# Nanobody Recognition of a Bacterial Ribonuclease P Protein

The target is the protein component of bacterial ribonuclease P, shown here as a sequence that may be one domain of it.

Target sequence: MNLSKKHNLKTINRKDEIKKILESGKRIYTKYGPIFLYSSNEDKIKKTAILIKKSIGSAVKRNYIKRIFRNLIVNFIINSKSYNRVIFIYNHKNKTGFKELYEELKILNNF

Starting nanobody, numbered sequentially along the chain: DVQLQASGGGSVQAGGSLRLSCVASQNIFSNSLSGWYRQVPGSQRERVALIVDQLTSYAGSVEGRFTISRDNAKNSIYLQMNNLKPEDSAVYYCRANYRGEYWGQGTQVTVSS

Backbone model:
Amino acid sequence: MNLSKKHNLKTINRKDEIKKILESGKRIYTKYGPIFLYSSNEDKIKKTAILIKKSIGSAVKRNYIKRIFRNLIVNFIINSKSYNRVIFIYNHKNKTGFKELYEELKILNNF
Amino acid sequence: DVQLQASGGGSVQAGGSLRLSCVASQNIFSNSLSGWYRQVPGSQRERVALIVDQLTSYAGSVEGRFTISRDNAKNSIYLQMNNLKPEDSAVYYCRANYRGEYWGQGTQVTVSS
Repeated sequence: MNLSKKHNLKTINRKDEIKKILESGKRIYTKYGPIFLYSSNEDKIKKTAILIKKSIGSAVKRNYIKRIFRNLIVNFIINSKSYNRVIFIYNHKNKTGFKELYEELKILNNF
Repeated sequence: DVQLQASGGGSVQAGGSLRLSCVASQNIFSNSLSGWYRQVPGSQRERVALIVDQLTSYAGSVEGRFTISRDNAKNSIYLQMNNLKPEDSAVYYCRANYRGEYWGQGTQVTVSS
């Protein structure tokens, strides 16, 4: 799938909705943290969120991680018939520098 | 510990088809980001296809030709490879995450022109 034109899906940003999804959603294990899948009955709008603790690194590093993983999650949810909400929590402990983390994430991101 | 066993590789002429299988020792695929990767000697292992629940994603070079699927009752994921090309020749590895990262041992696919 070629994402040369990025999809701009709406973000899950209400704390109540995030909490509900984390409590009731289906958890999927990944190397970089869990993904939560959820079907909201209120609409068919596809929304995503990526949660990264500030302790992971600088704002520049966190925003870069968000951009890469958002693209991955968008690739999965855009064609889903079962889910319209996806939350990814990035909690991967990485003792290497930013460049090596980028190379790891690049392997997961086929644009 | 989870064990993944990949199988189904072989030799085929260009235009042919193969179906790869990956069997897990435990029921993990319904809760795992999993998929298929391939590696040609001297190159980095590259992503071919991923599956998360009912969601799939493919490398651009295989989209429309390869199909990933999952059968939770058989603890398996599959890769149906159609219209194979010589550049698809590689060792194919399955991968899953479930409280750890697990890889199959690989299965060789060879496509002759």

The structures and binding effects described here were all computed by structure-based prediction; none was measured.

Round 1. S32K, a replacement in CDR1 of the starting nanobody (the first parent), was expected to weaken binding severely. The parent's S32 made only light contact with target I28 and Y29. No reliable placement was predicted for K32, so its contacts are unknown. A plausible cost is the added positive charge, since this stretch of the target already carries K26, R27 and K31. The parent stayed the same.

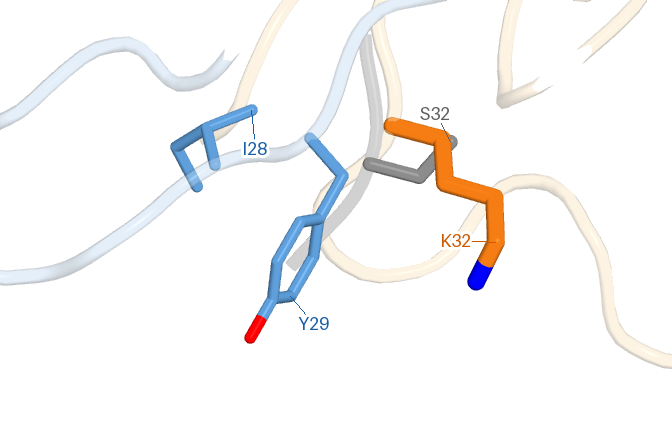
S32K beside target I28 and Y29, with the old side chain in gray, the new one in orange and the target's residues in blue. The close-ups each come from a single predicted structure, whose polar contacts are dashed; the text follows the consensus of the predictions, so the two can differ.

Round 2. Under L33K, also in CDR1, the modelled interface became much weaker. In the parent, L33 paired with target Y29 through a backbone-backbone hydrogen bond and rested its side chain against target T30. The model gave K33 no dependable position. Exchanging an apolar side chain for a charged one probably suited this contact poorly. The starting nanobody remained the parent.

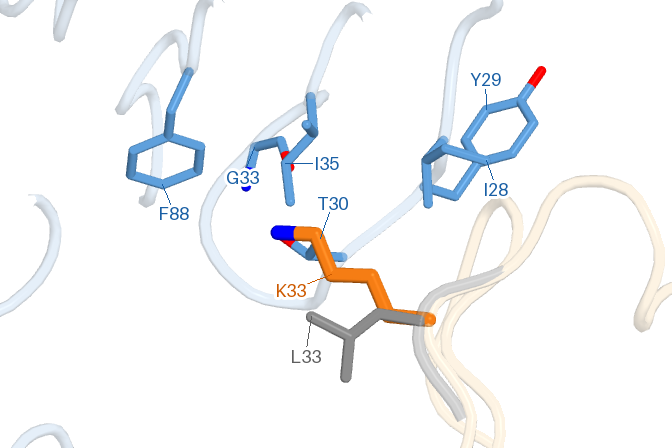
L33K, laid onto the earlier design's pose, near target residues including Y29, T30 and I35.

Round 3. Predicted affinity after S57Q, in CDR2, stood above that of the parent. S57 had lightly touched target F76; Q57 instead lightly touched N110 and F111. The binder shifted on the target, and its L55 gained contact with target N75. Glutamine's greater length may have helped it reach a new neighborhood, but such light contacts explain only part of the gain. S57Q was carried forward in the new parent.

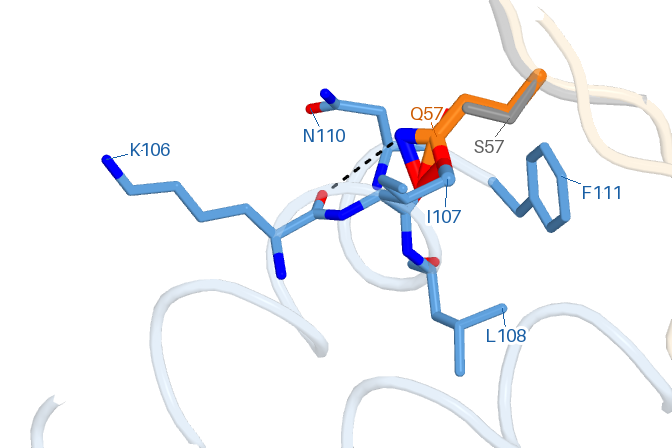
S57Q near target I107, L108, N110 and F111, with the old binder laid onto the new pose.

Round 4. With L50P, L55W and T56D, all in CDR2, predicted binding weakened sharply. In the parent, L50 brushed target F111, L55 sat against N75 and F76, and T56 had no steady contact. None of the three new side chains received a trustworthy position. Tryptophan's bulk may have fitted badly where leucine had been, but the combined test cannot assign blame. The parent was retained.

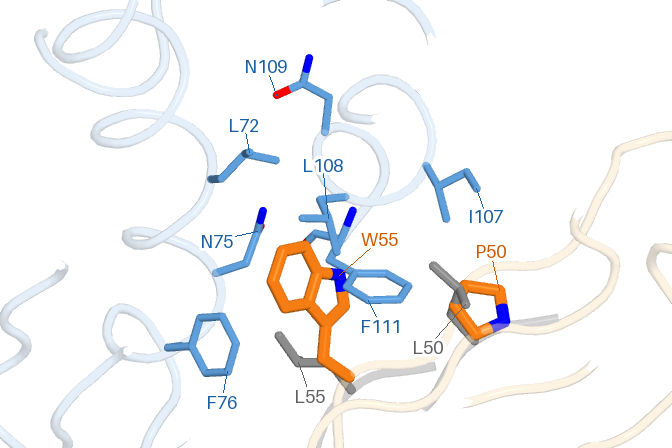
L50P and L55W, laid onto the earlier design's pose, near target N75, F76, L108 and F111.

Round 5. L33V, L55T and N97E, spread over all three CDRs, were together expected to weaken binding severely. The parent's L33 paired with target Y29 and lay against T30, L55 covered N75 and F76, and N97 in CDR3 met Y29, T30 and K31. The variant's arrangement could not be predicted reliably. Threonine offers less apolar surface than leucine, a possible loss at position 55, though the three effects remain tangled. The parent did not change.

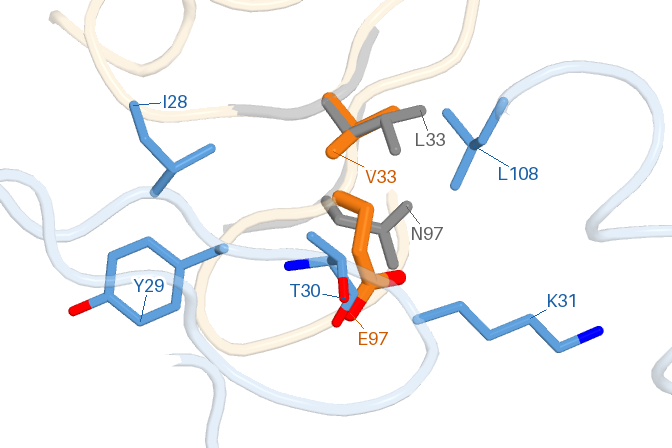
L33V and N97E, laid onto the earlier design's pose, near target Y29, T30 and K31.

Round 6. Under L33E, N97S and Y98H, the modelled interface became much weaker. The replacements touched CDR1 and CDR3, where the parent's L33 and N97 both met target T30 and Y98 lay against Y29. Where the new side chains would sit was left unresolved. A charge in place of apolar L33 is one possible cost, but no single replacement can be held responsible. The same parent went into the next round.

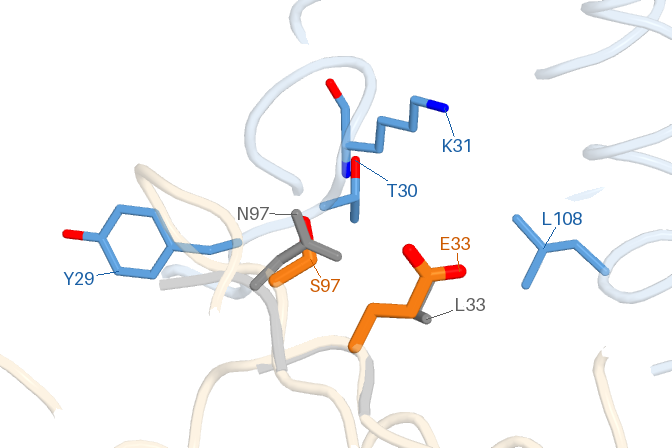
L33E and N97S, laid onto the earlier design's pose, near target Y29, T30, K31 and L108.

Round 7. Predicted affinity after L33T stood about level with that of the parent. T33 kept the backbone pairing with target Y29 and the contact with T30, and its side chain added a hydrogen bond to the backbone of Y29. Elsewhere, L55 exchanged N75 for N79, and binder R70 came near the like-charged K26. Threonine is small and uncharged, which may be why it was tolerated. With no clear gain, L33 stayed in the parent.

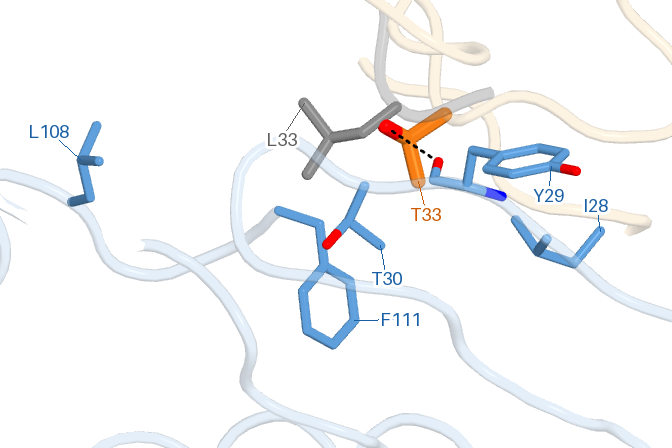
L33T near target I28, Y29, T30, L108 and F111.

Round 8. With S32R, V52L and Y98F, predicted binding weakened sharply. In the parent, S32 lightly touched target I28 and Y29, V52 in CDR2 sat against F76, and Y98 lay against Y29. The prediction did not settle on a credible arrangement for the replacements. Arginine, like the lysine of round 1, would add positive charge near a basic stretch, but its share of the loss cannot be isolated. The parent stood.

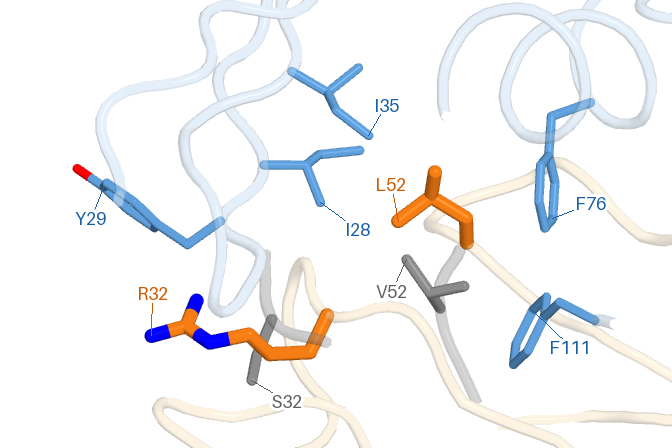
S32R and V52L near target I28, Y29, I35, F76 and F111.

Round 9. V52A, in CDR2, was expected to improve binding greatly. V52 had pressed on target F76, whereas A52 made only light contact with I28 and I107. The binder shifted: L55 gained I107 and L108, and the backbone of T56 formed a hydrogen bond to N110. In exchange, the S30 backbone bond to K26 and contacts from D53 to L37 and L55 to N75 disappeared. The smaller side chain may have let the loop settle closer to this apolar patch. V52A joined S57Q in the new parent.

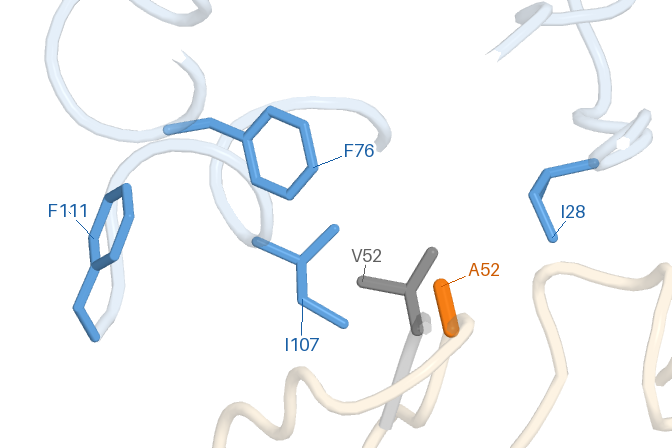
V52A near target I28, F76, I107 and F111.

Round 10. Under Q54E, in CDR2, the modelled interface became weaker. Q54 had no steady contact, while E54 formed hydrogen bonds with target S80 and S82 and with the backbone of K81 and S82. Yet the pose moved, costing L55 its contacts with I107 and L108 and T56 its bond to N110. S30 regained its backbone bond to K26, and L33 reached F111. The contacts do not explain why the exchange was unfavorable overall. Q54 was kept in the parent.

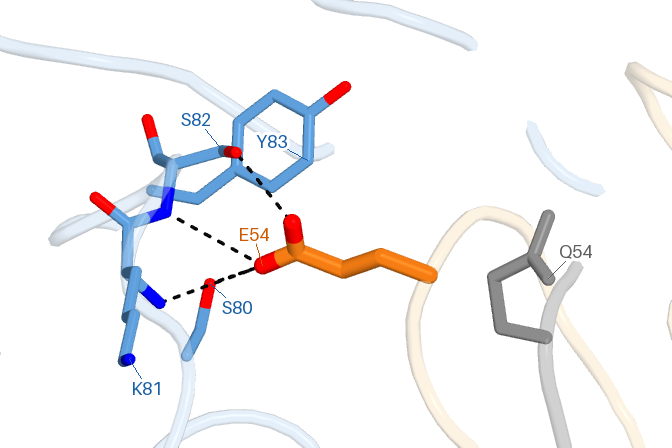
Q54E near target S80, K81, S82 and Y83.

Round 11. Predicted affinity after L33E, T56I and R95D stood far below that of the parent. There, L33 paired with target Y29 and covered T30 and I107, the T56 backbone was bonded to N110, and R95 in CDR3 formed a salt bridge with E104. The variant's contacts could not be modelled with confidence. R95D would replace attraction to E104 with like charge, a likely penalty, though the other two replacements may also have contributed. The parent was unchanged.

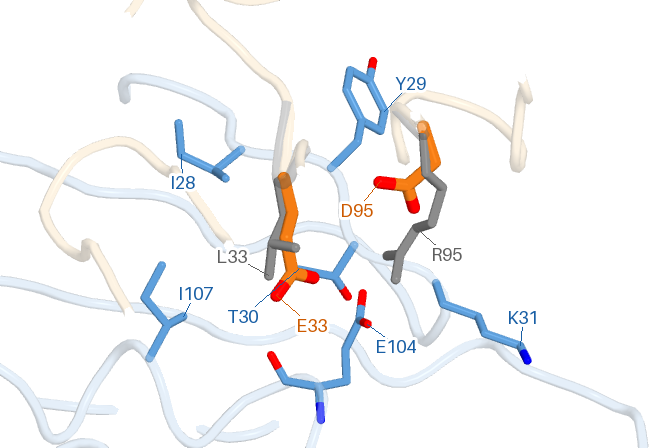
L33E and R95D, laid onto the earlier design's pose, near target Y29, T30, E104 and I107.

Round 12. With L33Q, predicted binding weakened. Q33 preserved the backbone pairing with target Y29 and the contact with T30, and its side chain gained a hydrogen bond to the backbone of E104. It lost L33's contact with I107, while L55 picked up F111. Glutamine's polar side chain was probably a poorer match for the apolar I107, and the added hydrogen bond did not make up the difference. L33 remained in the parent.

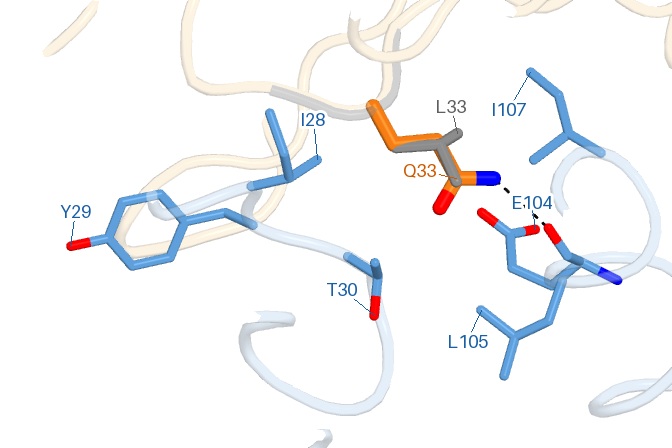
L33Q near target Y29, T30, E104 and I107.

Round 13. N97K, in CDR3, was expected to weaken binding severely. N97 had met target Y29, T30 and K31; K97 kept only T30 and K31. The pose shifted as well, and L55 lost I107 and L108 while T56 lost its bond to N110. Placing lysine against target K31 brings two positive charges together, a probable source of the loss. The parent kept N97.

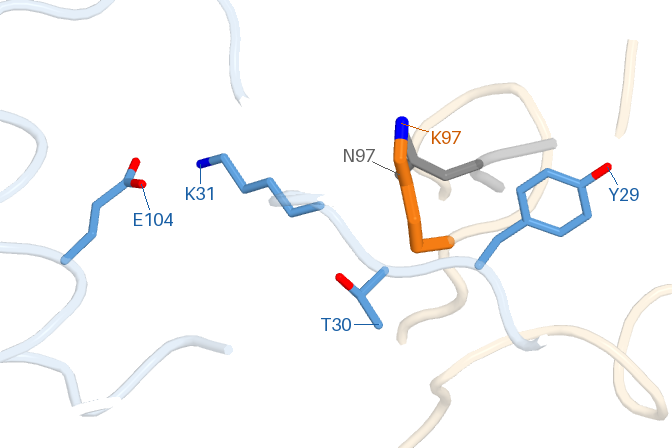
N97K near target Y29, T30, K31 and E104.

Round 14. Under L33P, L50F and Y98I, the modelled interface became much weaker. In the parent, L33 paired with target Y29 and covered T30 and I107, L50 brushed I107, and Y98 lay against Y29. The new side chains had no dependable placement. Isoleucine lacks tyrosine's aromatic ring, which may have cost contact with Y29, but the three changes cannot be separated. The parent carried on as before.

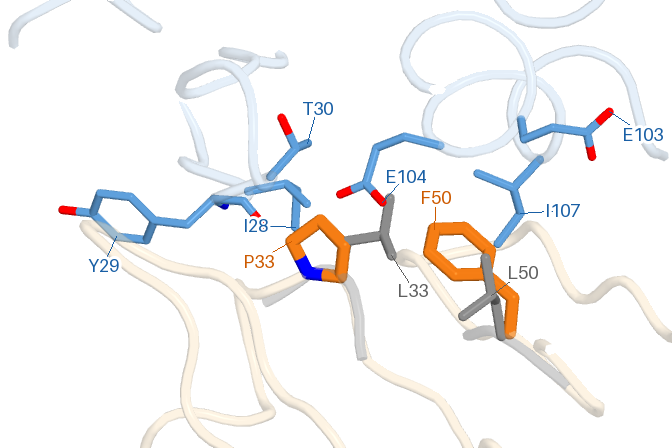
L33P and L50F, laid onto the earlier design's pose, near target Y29, T30, E104 and I107.

Round 15. Predicted affinity after A52L stood far below that of the parent. L52 gained contact with target I28, F76 and F111, more than A52 had made. But the binder moved, and L55 lost I107 and L108 while T56 lost its bond to N110. Leucine's greater size probably forced the less favorable arrangement, so more contact at one position did not mean a better interface. A52 stayed in the parent.

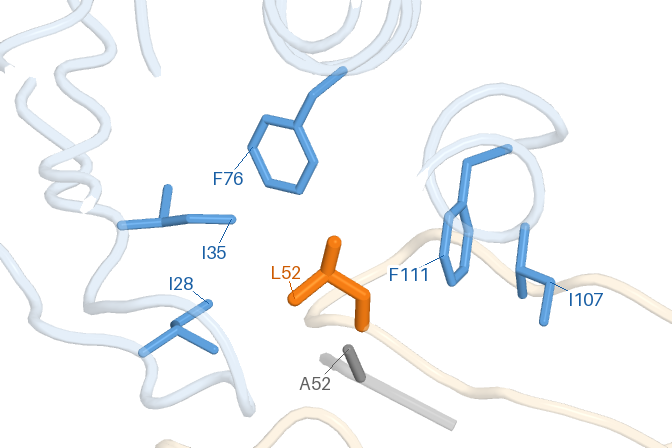
A52L near target I28, F76, I107 and F111.

Round 16. With L50S, L55E and Y98E, predicted binding weakened sharply. The parent's L50 brushed target I107, L55 covered F76, I107 and L108, and Y98 lay against Y29. How the variant would sit remained unclear. Glutamate at position 55 would set a charge against an apolar patch, a likely cost, but the other replacements may share it. The parent was again retained.

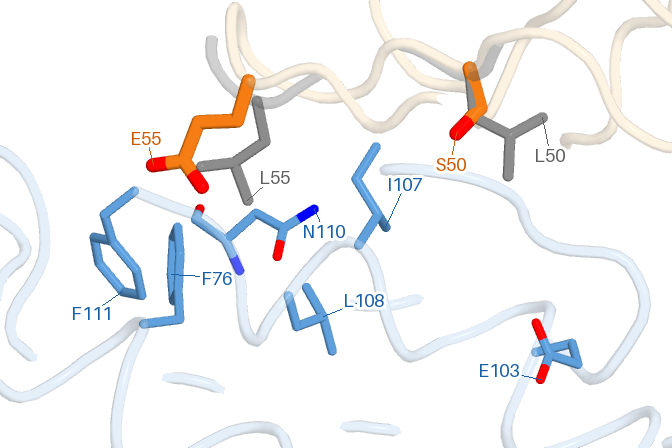
L50S and L55E, laid onto the earlier design's pose, near target F76, I107, L108 and F111.

Round 17. Q54E, N97D and Y98R were together expected to improve binding. E54 formed a hydrogen bond with target S82. D97 met T30 and K31 and bonded to the K31 backbone, while R98 made only light contact where Y98 had lain against Y29. The pose shifted: L33 reached F76 and binder Y37 reached I107, but L55 again lost I107 and L108. D97's negative charge probably suits K31, although the gain belongs to the trio and cannot be divided. All three replacements entered the new parent.

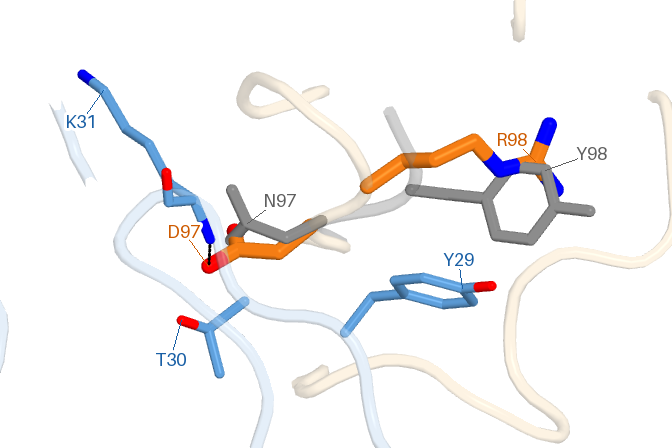
N97D and Y98R near target Y29, T30 and K31, with the old binder laid onto the new pose.

Round 18. Under T56D, in CDR2, the modelled interface became neither clearly stronger nor weaker. Both T56 and D56 only lightly touched target N75 and F76. Such slight contact may explain why the added charge mattered little. T56 stayed, and the parent from round 17 finished as the overall best.

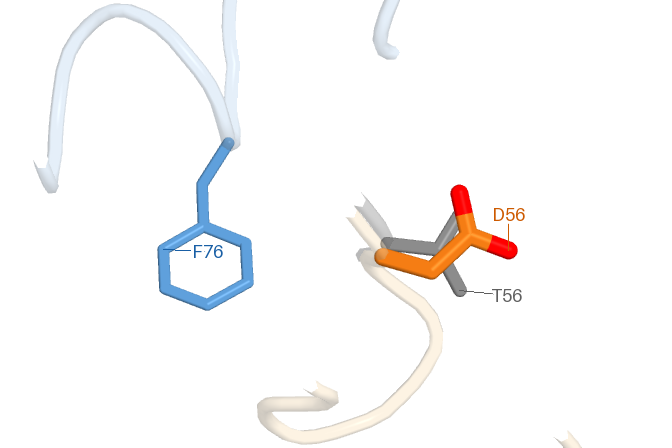
T56D near target F76.

The final design combined S57Q, V52A, Q54E, N97D and Y98R, and was predicted to bind much more strongly than the starting nanobody.

Final nanobody: DVQLQASGGGSVQAGGSLRLSCVASQNIFSNSLSGWYRQVPGSQRERVALIADELTQYAGSVEGRFTISRDNAKNSIYLQMNNLKPEDSAVYYCRADRRGEYWGQGTQVTVSS

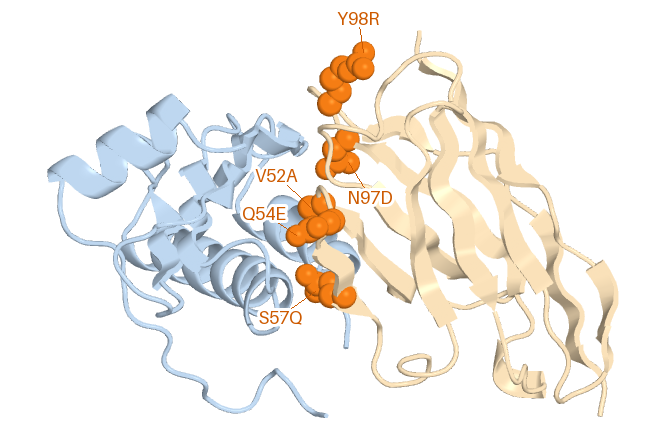
The whole final complex, with the target in pale blue, the binder in pale orange and the side chains that differ from the start as orange spheres.

What this target wants from a binder, according to the predictions, is an apolar center framed by well-placed acidic groups. In CDR1, N31 and L33 pair with the backbone of target Y29. Position 33 favors leucine, tolerated threonine, and fared worse with glutamine and much worse with lysine. In CDR2, position 52 favors small alanine over valine or leucine, while L55 supplies apolar contact with target L37 and F76. Q57 is also favored, and in the final model its side chain bonds to the backbone of L72.

Acidic residues serve the basic and polar rim. D53 forms a salt bridge with target K26 and bonds to Y83, and E101 forms a salt bridge with K31; neither was varied, so their importance is inferred from contacts alone. D97 and E54 were favored together with R98, but E54 alone weakened predicted binding, and the separate value of D97 and R98 is unknown.

The predictions advise against lysine at positions 32, 33 and 97, and against a larger side chain at 52. Changes to L50, L55, R95 and Y98 appeared in failed combinations, which calls for caution rather than a firm rule, especially as Y98R also belonged to a successful one. Position 56 looks permissive to aspartate in the final setting. Above all, a new contact is worth having only if the rest of the interface can accommodate it.